Supplementary note: single-residue changes in a nanobody modelled against a BolA family transcriptional regulator

The target was a BolA family transcriptional regulator from Gammaproteobacteria, possibly one domain of it: MRPNELKSLLETAFPGARIEVASPDDVHFQAVVVAETFAGQATLARHRMVYAALGKRMGGEVHALSLRTLTPAEAEGG

The binder was a nanobody of 123 residues, and its starting sequence was: QVQLVETGGGLVQAGGSLRLSCVASGGTTIPLFSGWFRQAPGKERDFVAGIRYSSNRLYYQDSVKGRFTISRDNAKNTVYLQMNSLKPEDTAVYYCKARAYLLGIGIEEIDVWGRGTLVTVSS

In silico complex, binder last:
């Protein structure tokens, strides 16, 4: 899985979200997802929403994923 | 590491225009804030214009509103400051600032300044 492929999958799953993805080796990934749909959700719930969007790709094509999940307000406030 | 480089400064007559560019390089980032600040001789660094990326809100110091326009080109990782109707009071070193998440070994919030570009407005 390439970083741009993962980015595209997440953009499809979270329309209107701001997303960036990086990976040094195409198997260990880092992603930042800024989405309004995370409002009112705890971090674990937000991460589960991302994992659900990836489905079977988690643990396969995406061996490991480190996440930062934010609302737009949280991203602006720091 | 992420670096910001400003260009477009120089000497211009009062009433003239300049366009400043700030190019970010050196990493995969998700921007949170980009802005322009200026420092006149003997004064503190003051806010000029800014973009908050998640809201897409643009902010301007009152003294530049209607004369200056901040904009961005995400594909080029560049932020612009179009400065029209320049006055001698606009003479300063102009600094670009960015706040972003940097992706790499981990995910890190960074706050970075450029080295500045001099704008001199002659009467």
């Amino acid at each position: 899985m390439r970083p741009n492929e993962l980015k595209s999958l997440l953009e499809t799953a979270f329309p209107g979200a701001r997303i960036e993805v990086a990976s040094p080796d195409d198997v260990h990934f880092q992603a930042v997802v800024v989405a309004e749909t995370f409002a009112g959700q705890a971090t674990l719930a937000r991460h589960r929403m991302v994992y659900a969007a990836l489905g079977k790709r988690m643990g396969g094509e995406v061996h490991a994923l480190s996440l930062r999940t934010l609302t737009p307000a949280e991203a602006e406030g720091g | 590491q992420v670096q910001l480089v400003e260009t477009g400064g120089g000497l211009v007559q009062a009433g003239g225009s300049l366009r400043l560019s700030c190019v970010a390089s050196g990493g995969t980032t998700i921007p949170l804030f980009s802005g322009w600040f200026r420092q006149a001789p003997g004064k503190e660094r003051d806010f000029v214009a800014g973009i908050r990326y998640s809201s897409n809100r643009l902010y301007y110091q009152d003294s530049v509103k209607g004369r200056f326009t901040i904009s961005r080109d995400n594909a080029k990782n560049t932020v612009y400051l179009q400065m029209n109707s320049l006055k001698p009071e606009d003479t300063a070193v102009y600094y670009c600032k960015a706040r972003a998440y940097l992706l790499g070994i981990g995910i890190e919030e960074i706050d970075v300044w450029g080295r500045g570009t001099l704008v001199t407005v002659s009467s």

Residues are numbered sequentially along each chain as shown. All structures and outcomes here are computed predictions of interface quality, and no experiment stands behind them.

In the starting model, the nanobody's three variable loops (CDR1, CDR2 and CDR3) covered a patch of target strands and an adjoining helix. The strands offered nonpolar side chains, among them the target's Ile19, Val21, Ala22, Val32 and Leu70, with the charged Arg18, Glu20 and Arg68 and the polar Gln30 among them. The helix offered Pro72, Ala75 and the acidic Glu76. CDR1 lay mainly on the first strand, CDR2 reached Arg18 and the helix, and CDR3 spread over the strands while its Arg99 reached Glu76. Each mutant below carried one change and was compared with the current lead, which at the outset was the starting design.

The first mutant carried Leu103→Asn in CDR3. Leu103 had packed against the target's Glu20, Val21, Ala22, Gln30 and Val32, a broad and largely nonpolar contact. The mutant was expected to be a weaker binder, and the current lead was kept. Asn103 was not placed with confidence, so its contacts cannot be described. The likely reason is that a polar side chain was a poor replacement for an oily one beside Val21, Ala22 and Val32.

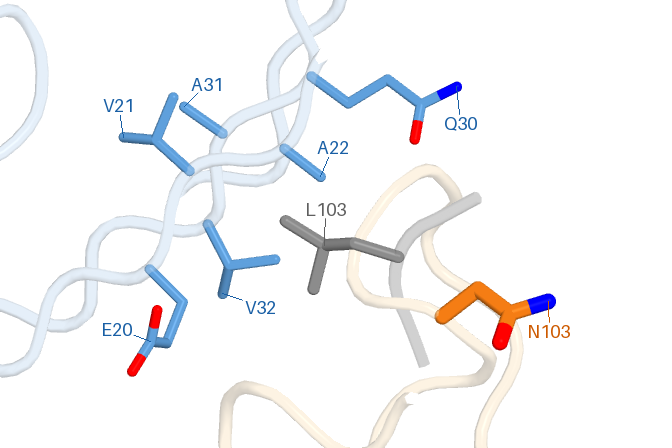
Leu103→Asn, laid onto the earlier design's pose, with the old side chain in gray, the new one in orange and the target's residues, including Val21, Ala22, Gln30 and Val32, in blue. The close-ups each come from a single predicted structure, whose polar contacts are dashed; the description keeps to bonds found in a majority of the models.

The next mutant carried Ile107→Gln, also in CDR3. Ile107 had packed on the target's Gln30, Val32 and Arg68. The change was predicted to diminish binding and was not carried forward. The model gave no reliable position for Gln107. Its polar side chain probably suited Val32 less well than the nonpolar isoleucine had, even with polar neighbours close by.

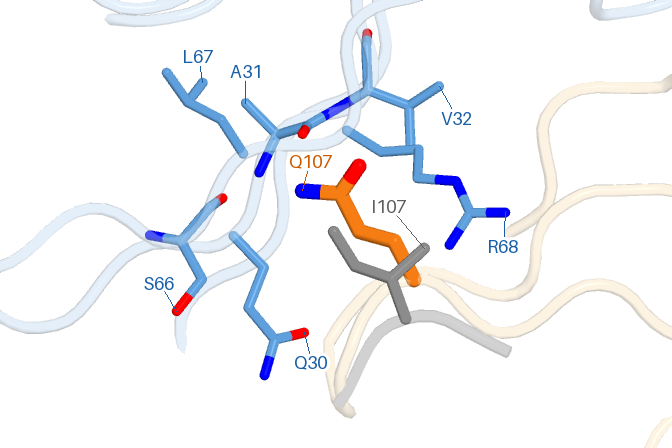
Ile107→Gln, laid onto the earlier design's pose, near the target's Gln30, Val32, Leu67 and Arg68.

Arg99→Gly came next. In the current lead the side chain of Arg99, in CDR3, had hydrogen-bonded to the backbone of the target's Glu76. The modelled interface deteriorated, and Arg99 stayed. No trustworthy contacts were available for Gly99, but glycine has no side chain with which to replace that hydrogen bond, which may account for the loss.

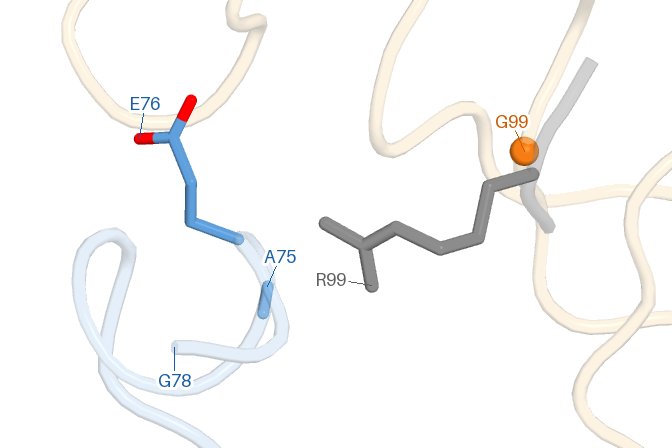
Arg99→Gly, near the target's Ala75, Glu76 and Gly78.

The same position was then changed by Arg99→Leu, which removed the same hydrogen bond to the backbone of Glu76 but kept a sizeable side chain. This mutant, too, was expected to be a weaker binder, and the current lead was unchanged. The placement of Leu99 was uncertain. Leucine is nonpolar and cannot form a side-chain hydrogen bond, so bulk alone was probably not enough here.

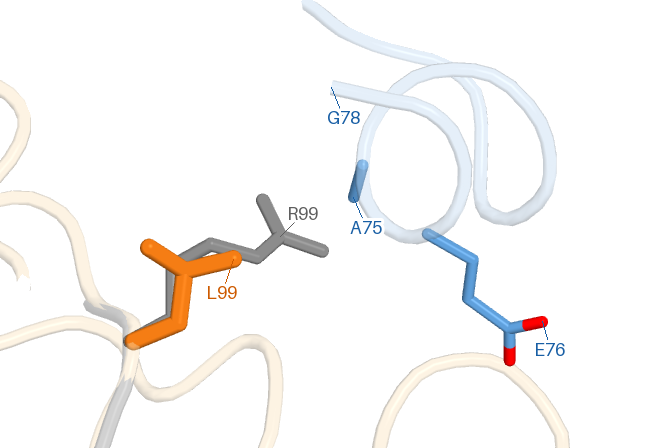
Arg99→Leu, laid onto the earlier design's pose, near the target's Ala75, Glu76 and Gly78.

Gly106→Asn altered a CDR3 glycine that had made only marginal contact with the target's Gln30. The change was expected to hurt, and Gly106 was retained. Asn106 had no dependable modelled position. So slight an original contact does not explain the result; the added side chain may have disturbed the loop, but that is a guess.

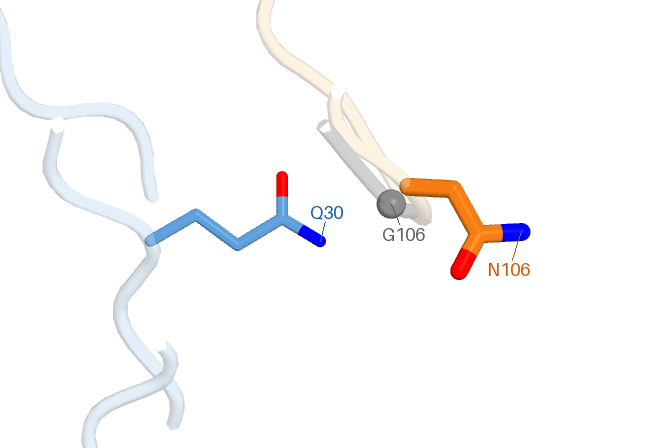
Gly106→Asn, near the target's Gln30.

Tyr53→Arg fell in CDR2, where Tyr53 had come only lightly into contact with the target's Arg18. The mutant was predicted to bind less well than the current lead, which therefore stood. Arg53 could not be positioned confidently. One plausible reason is charge: the change set a second positive side chain near the target's own arginine.

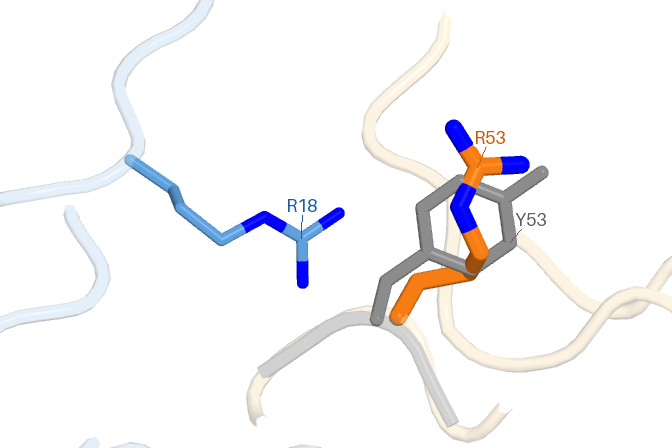
Tyr53→Arg, near the target's Arg18.

Arg52→Lys, also in CDR2, exchanged one positively charged residue for another. Arg52 had packed on the target's Glu76. The mutant was expected to be a much stronger binder and became the current lead, so Lys52 was carried forward. Lys52 still packed on Glu76, and elsewhere the binder's Arg99 gained a side-chain hydrogen bond to the backbone of the target's Ala75. Both residues suit an acidic partner, so charge does not explain the preference; the new Arg99 contact may have contributed.

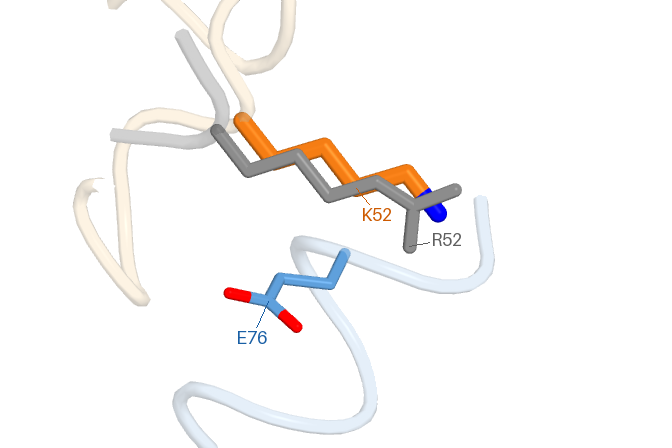
Arg52→Lys, near the target's Glu76.

Gly104→Ser was made in CDR3, where the backbone of Gly104 had hydrogen-bonded to the target's Gln30. The modelled interface deteriorated greatly, and Gly104 was kept. Ser104 lacked a confident placement, so it is unclear whether the backbone bond survived. The contacts do not show why so small an addition should have cost so much.

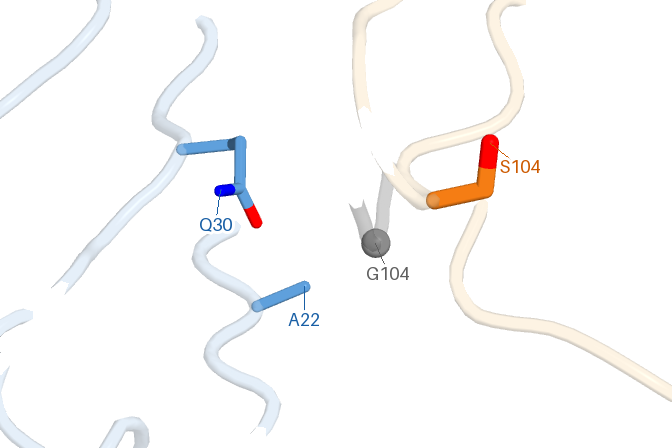
Gly104→Ser, near the target's Ala22 and Gln30.

Ser54→Val returned to CDR2. Ser54 had hydrogen-bonded to the target's Arg18 and packed on Pro72 and Glu76. The change was predicted to diminish binding strongly and was rejected. No new contacts could be assigned to Val54. Valine is similar in size to serine but has no hydroxyl group, so the loss of the hydrogen bond to Arg18 is a reasonable explanation.

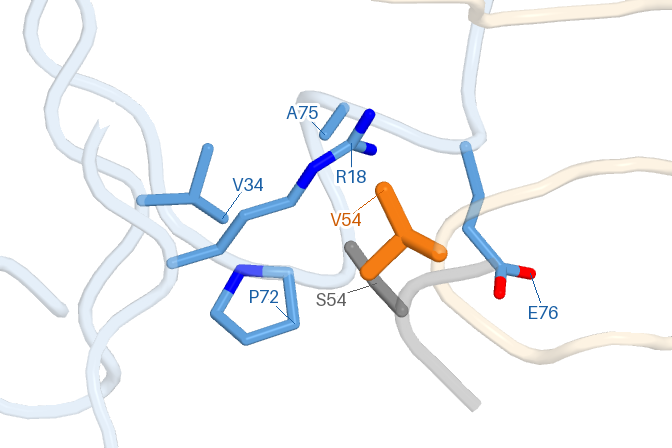
Ser54→Val, near the target's Arg18, Val34, Pro72, Ala75 and Glu76.

Arg99→Pro revisited the CDR3 arginine, whose side chain in the current lead hydrogen-bonded to the backbone of the target's Ala75. The mutant was expected to be a far weaker binder, and Arg99 remained. Pro99 was not modelled reliably. Like glycine and leucine, proline offers no side-chain hydrogen bond, which probably explains at least part of the drop.

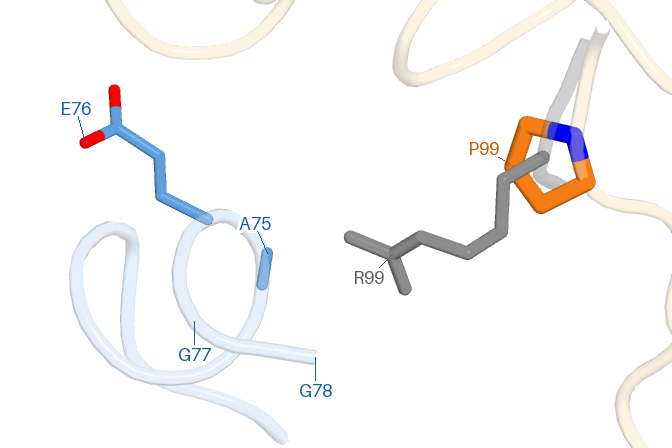
Arg99→Pro, laid onto the earlier design's pose, near the target's Ala75, Glu76, Gly77 and Gly78.

Thr28→Val changed a CDR1 residue that had packed on the target's Glu20 and Ala22. The change was expected to hurt badly, and the current lead held. The pose of Val28 was too uncertain to read. The two side chains are close in size, and valine lacks threonine's hydroxyl group, but no hydrogen bond had been seen there, so the contacts leave the size of the effect unexplained.

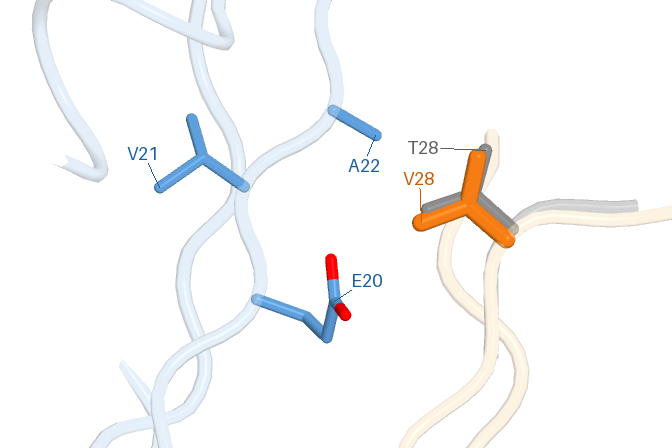
Thr28→Val, near the target's Glu20, Val21 and Ala22.

Ser55→Gly affected a CDR2 serine that had hydrogen-bonded to the target's Glu76 through both its backbone and its side chain. Binding was predicted to diminish sharply, and Ser55 was kept. Gly55 had no confidently modelled contacts. Glycine cannot supply the side-chain hydrogen bond, and its loss probably mattered beside the acidic Glu76.

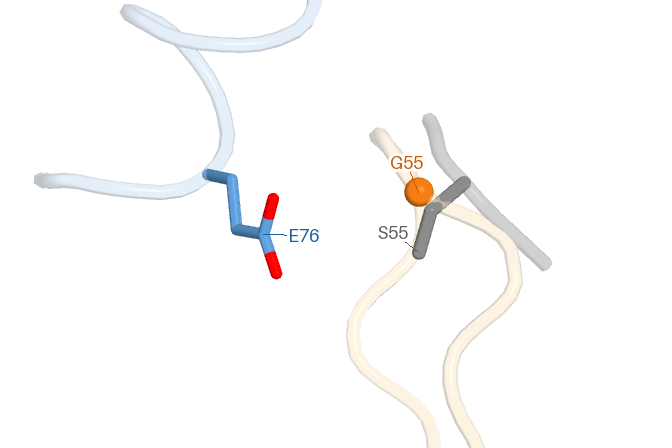
Ser55→Gly, near the target's Glu76.

Leu32→Phe enlarged a CDR1 side chain that had packed on the target's Ala75. The mutant was expected to be a weaker binder and did not replace the current lead. Here the model did show contacts: Phe32 packed on both Ala75 and Glu76, and the backbone of the binder's Ile105 gained a hydrogen bond to Gln30. Against this, Arg99 lost its hydrogen bond to the backbone of Ala75 and Tyr101 no longer packed on Arg68. Those losses may have outweighed the gains.

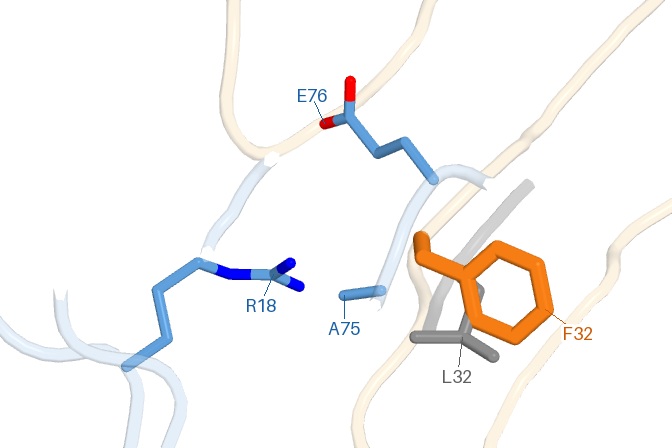
Leu32→Phe, near the target's Arg18, Ala75 and Glu76.

Ile30→Phe enlarged another CDR1 side chain. Ile30 had packed on the target's Arg18, Ile19, Glu20 and Val32. The change was predicted to boost binding greatly, and the mutant became the current lead, now carrying both Lys52 and Phe30. Phe30 kept all four contacts and added Val34, although Arg99 lost its hydrogen bond to the backbone of Ala75. The larger aromatic side chain probably covered more of this mostly nonpolar strand surface.

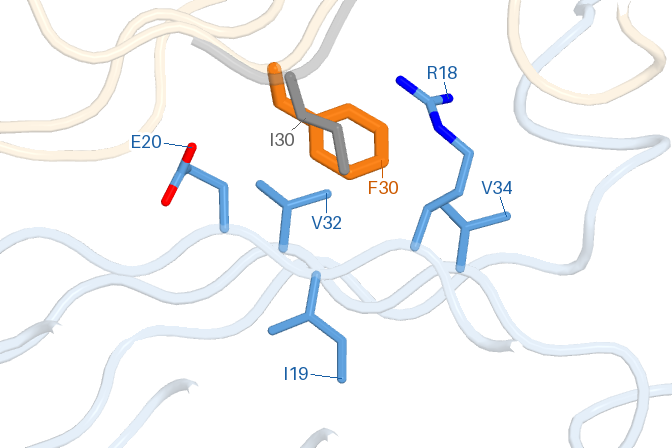
Ile30→Phe, near the target's Arg18, Ile19, Glu20, Val32 and Val34.

Gly104→Asn came back to the CDR3 glycine whose backbone hydrogen-bonded to the target's Gln30. The mutant was predicted to bind about as well as the current lead, and Gly104 was retained. The backbone of Asn104 kept the bond to Gln30, and Ile107 additionally packed on Ser66. Asparagine is larger than serine, so bulk alone cannot explain the poor forecast for Ser104, which was also made on an earlier lead.

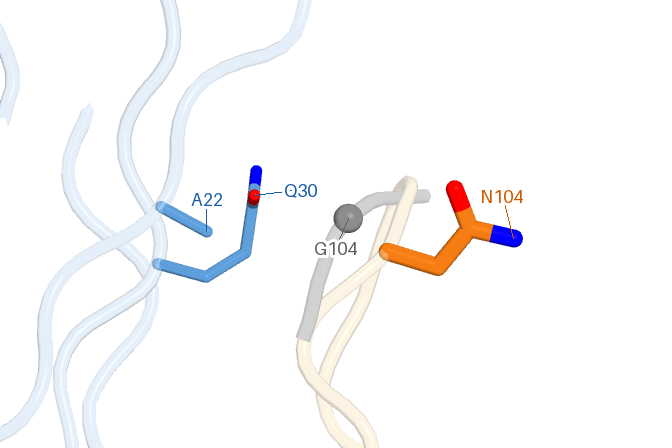
Gly104→Asn, near the target's Ala22 and Gln30.

Lys52→Asn tested the CDR2 lysine that packed on the target's Glu76. The modelled interface became much worse, and Lys52 stayed. Asn52 still packed on Glu76, so contact by itself was not sufficient. Asparagine is shorter and carries no charge, and the loss of a positive partner for the acidic Glu76 is the likeliest reason.

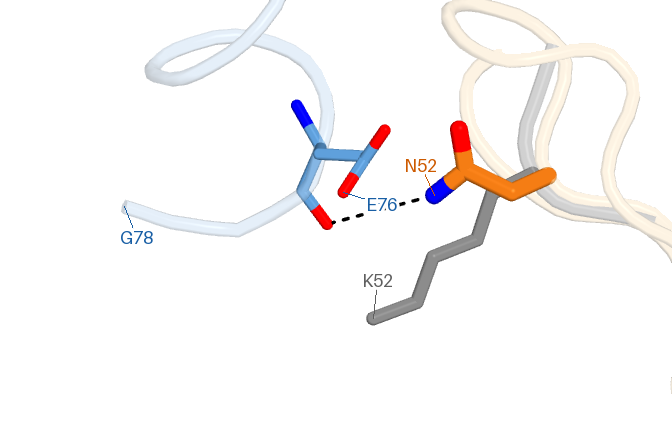
Lys52→Asn, near the target's Glu76 and Gly78.

Phe30→Asn replaced the CDR1 aromatic that packed on the target's Arg18, Ile19, Glu20, Val32 and Val34. The change was expected to hurt severely, and Phe30 was kept. Asn30 was not confidently placed. A smaller, polar side chain was probably a poor match for Ile19, Val32 and Val34.

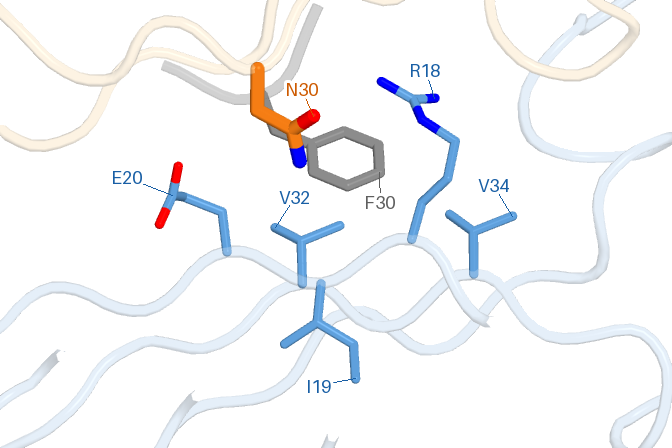
Phe30→Asn, laid onto the earlier design's pose, near the target's Arg18, Ile19, Glu20, Val32 and Val34.

Ser54→Phe changed the CDR2 serine, which in the current lead hydrogen-bonded to the target's Arg18 and packed on Pro72. The mutant was expected to be a weaker binder, and the current lead stood. Phe54 packed on Arg18, Val34, Pro72, Ala75 and Glu76, and its backbone hydrogen-bonded to Glu76. However, the serine's hydrogen bond to Arg18 was gone, as was the one from the backbone of the binder's Pro31. Losing both probably counted for more than the wider packing.

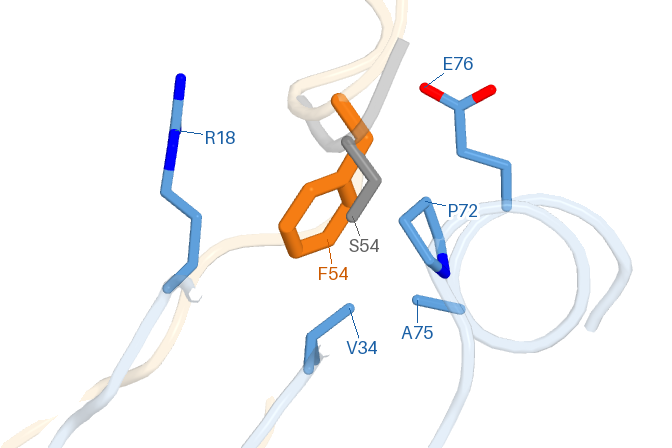
Ser54→Phe, near the target's Arg18, Val34, Pro72, Ala75 and Glu76.

The best design overall was therefore the starting nanobody with Arg52→Lys and Ile30→Phe. It was predicted to be a far stronger binder than the start, with moderate confidence in its interface: QVQLVETGGGLVQAGGSLRLSCVASGGTTFPLFSGWFRQAPGKERDFVAGIKYSSNRLYYQDSVKGRFTISRDNAKNTVYLQMNSLKPEDTAVYYCKARAYLLGIGIEEIDVWGRGTLVTVSS

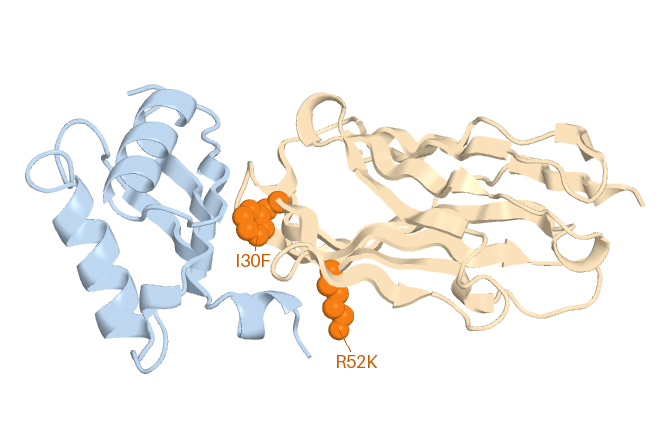
The whole final complex, with the target in pale blue, the binder in pale orange and the side chains that differ from the start as orange spheres.

Taken together, the predictions favor a binder that sets nonpolar side chains on the target's strands and small polar or positively charged ones toward Arg18 and Glu76. At position 30 they favor a large aromatic over isoleucine, and either over asparagine. Leucine at 103 and isoleucine at 107 appear to carry the CDR3 contact, and a polar replacement at either is best avoided. At 52, lysine is preferred to arginine, and an uncharged asparagine is disfavored. Serine is favored at 54 and 55, where hydrogen bonds to Arg18 and Glu76 seem to matter more than added bulk or oiliness. Threonine at 28 and leucine at 32 are also best left alone, though the contacts explain the first poorly. A further positive charge at 53, near Arg18, is better avoided.

Some lessons are less firm. Every replacement of Arg99 was disfavored, but all were tried before Phe30 was present, and the final model shows no contact for Arg99, so its value there is uncertain. Gly106 is best kept, for reasons that remain unclear. At 104, serine was disfavored and asparagine was neutral on different leads, so the safest reading is to preserve the backbone hydrogen bond to Gln30. More contact did not always mean a better forecast: Phe32 and Phe54 both touched more of the target, yet each came with the loss of contacts elsewhere.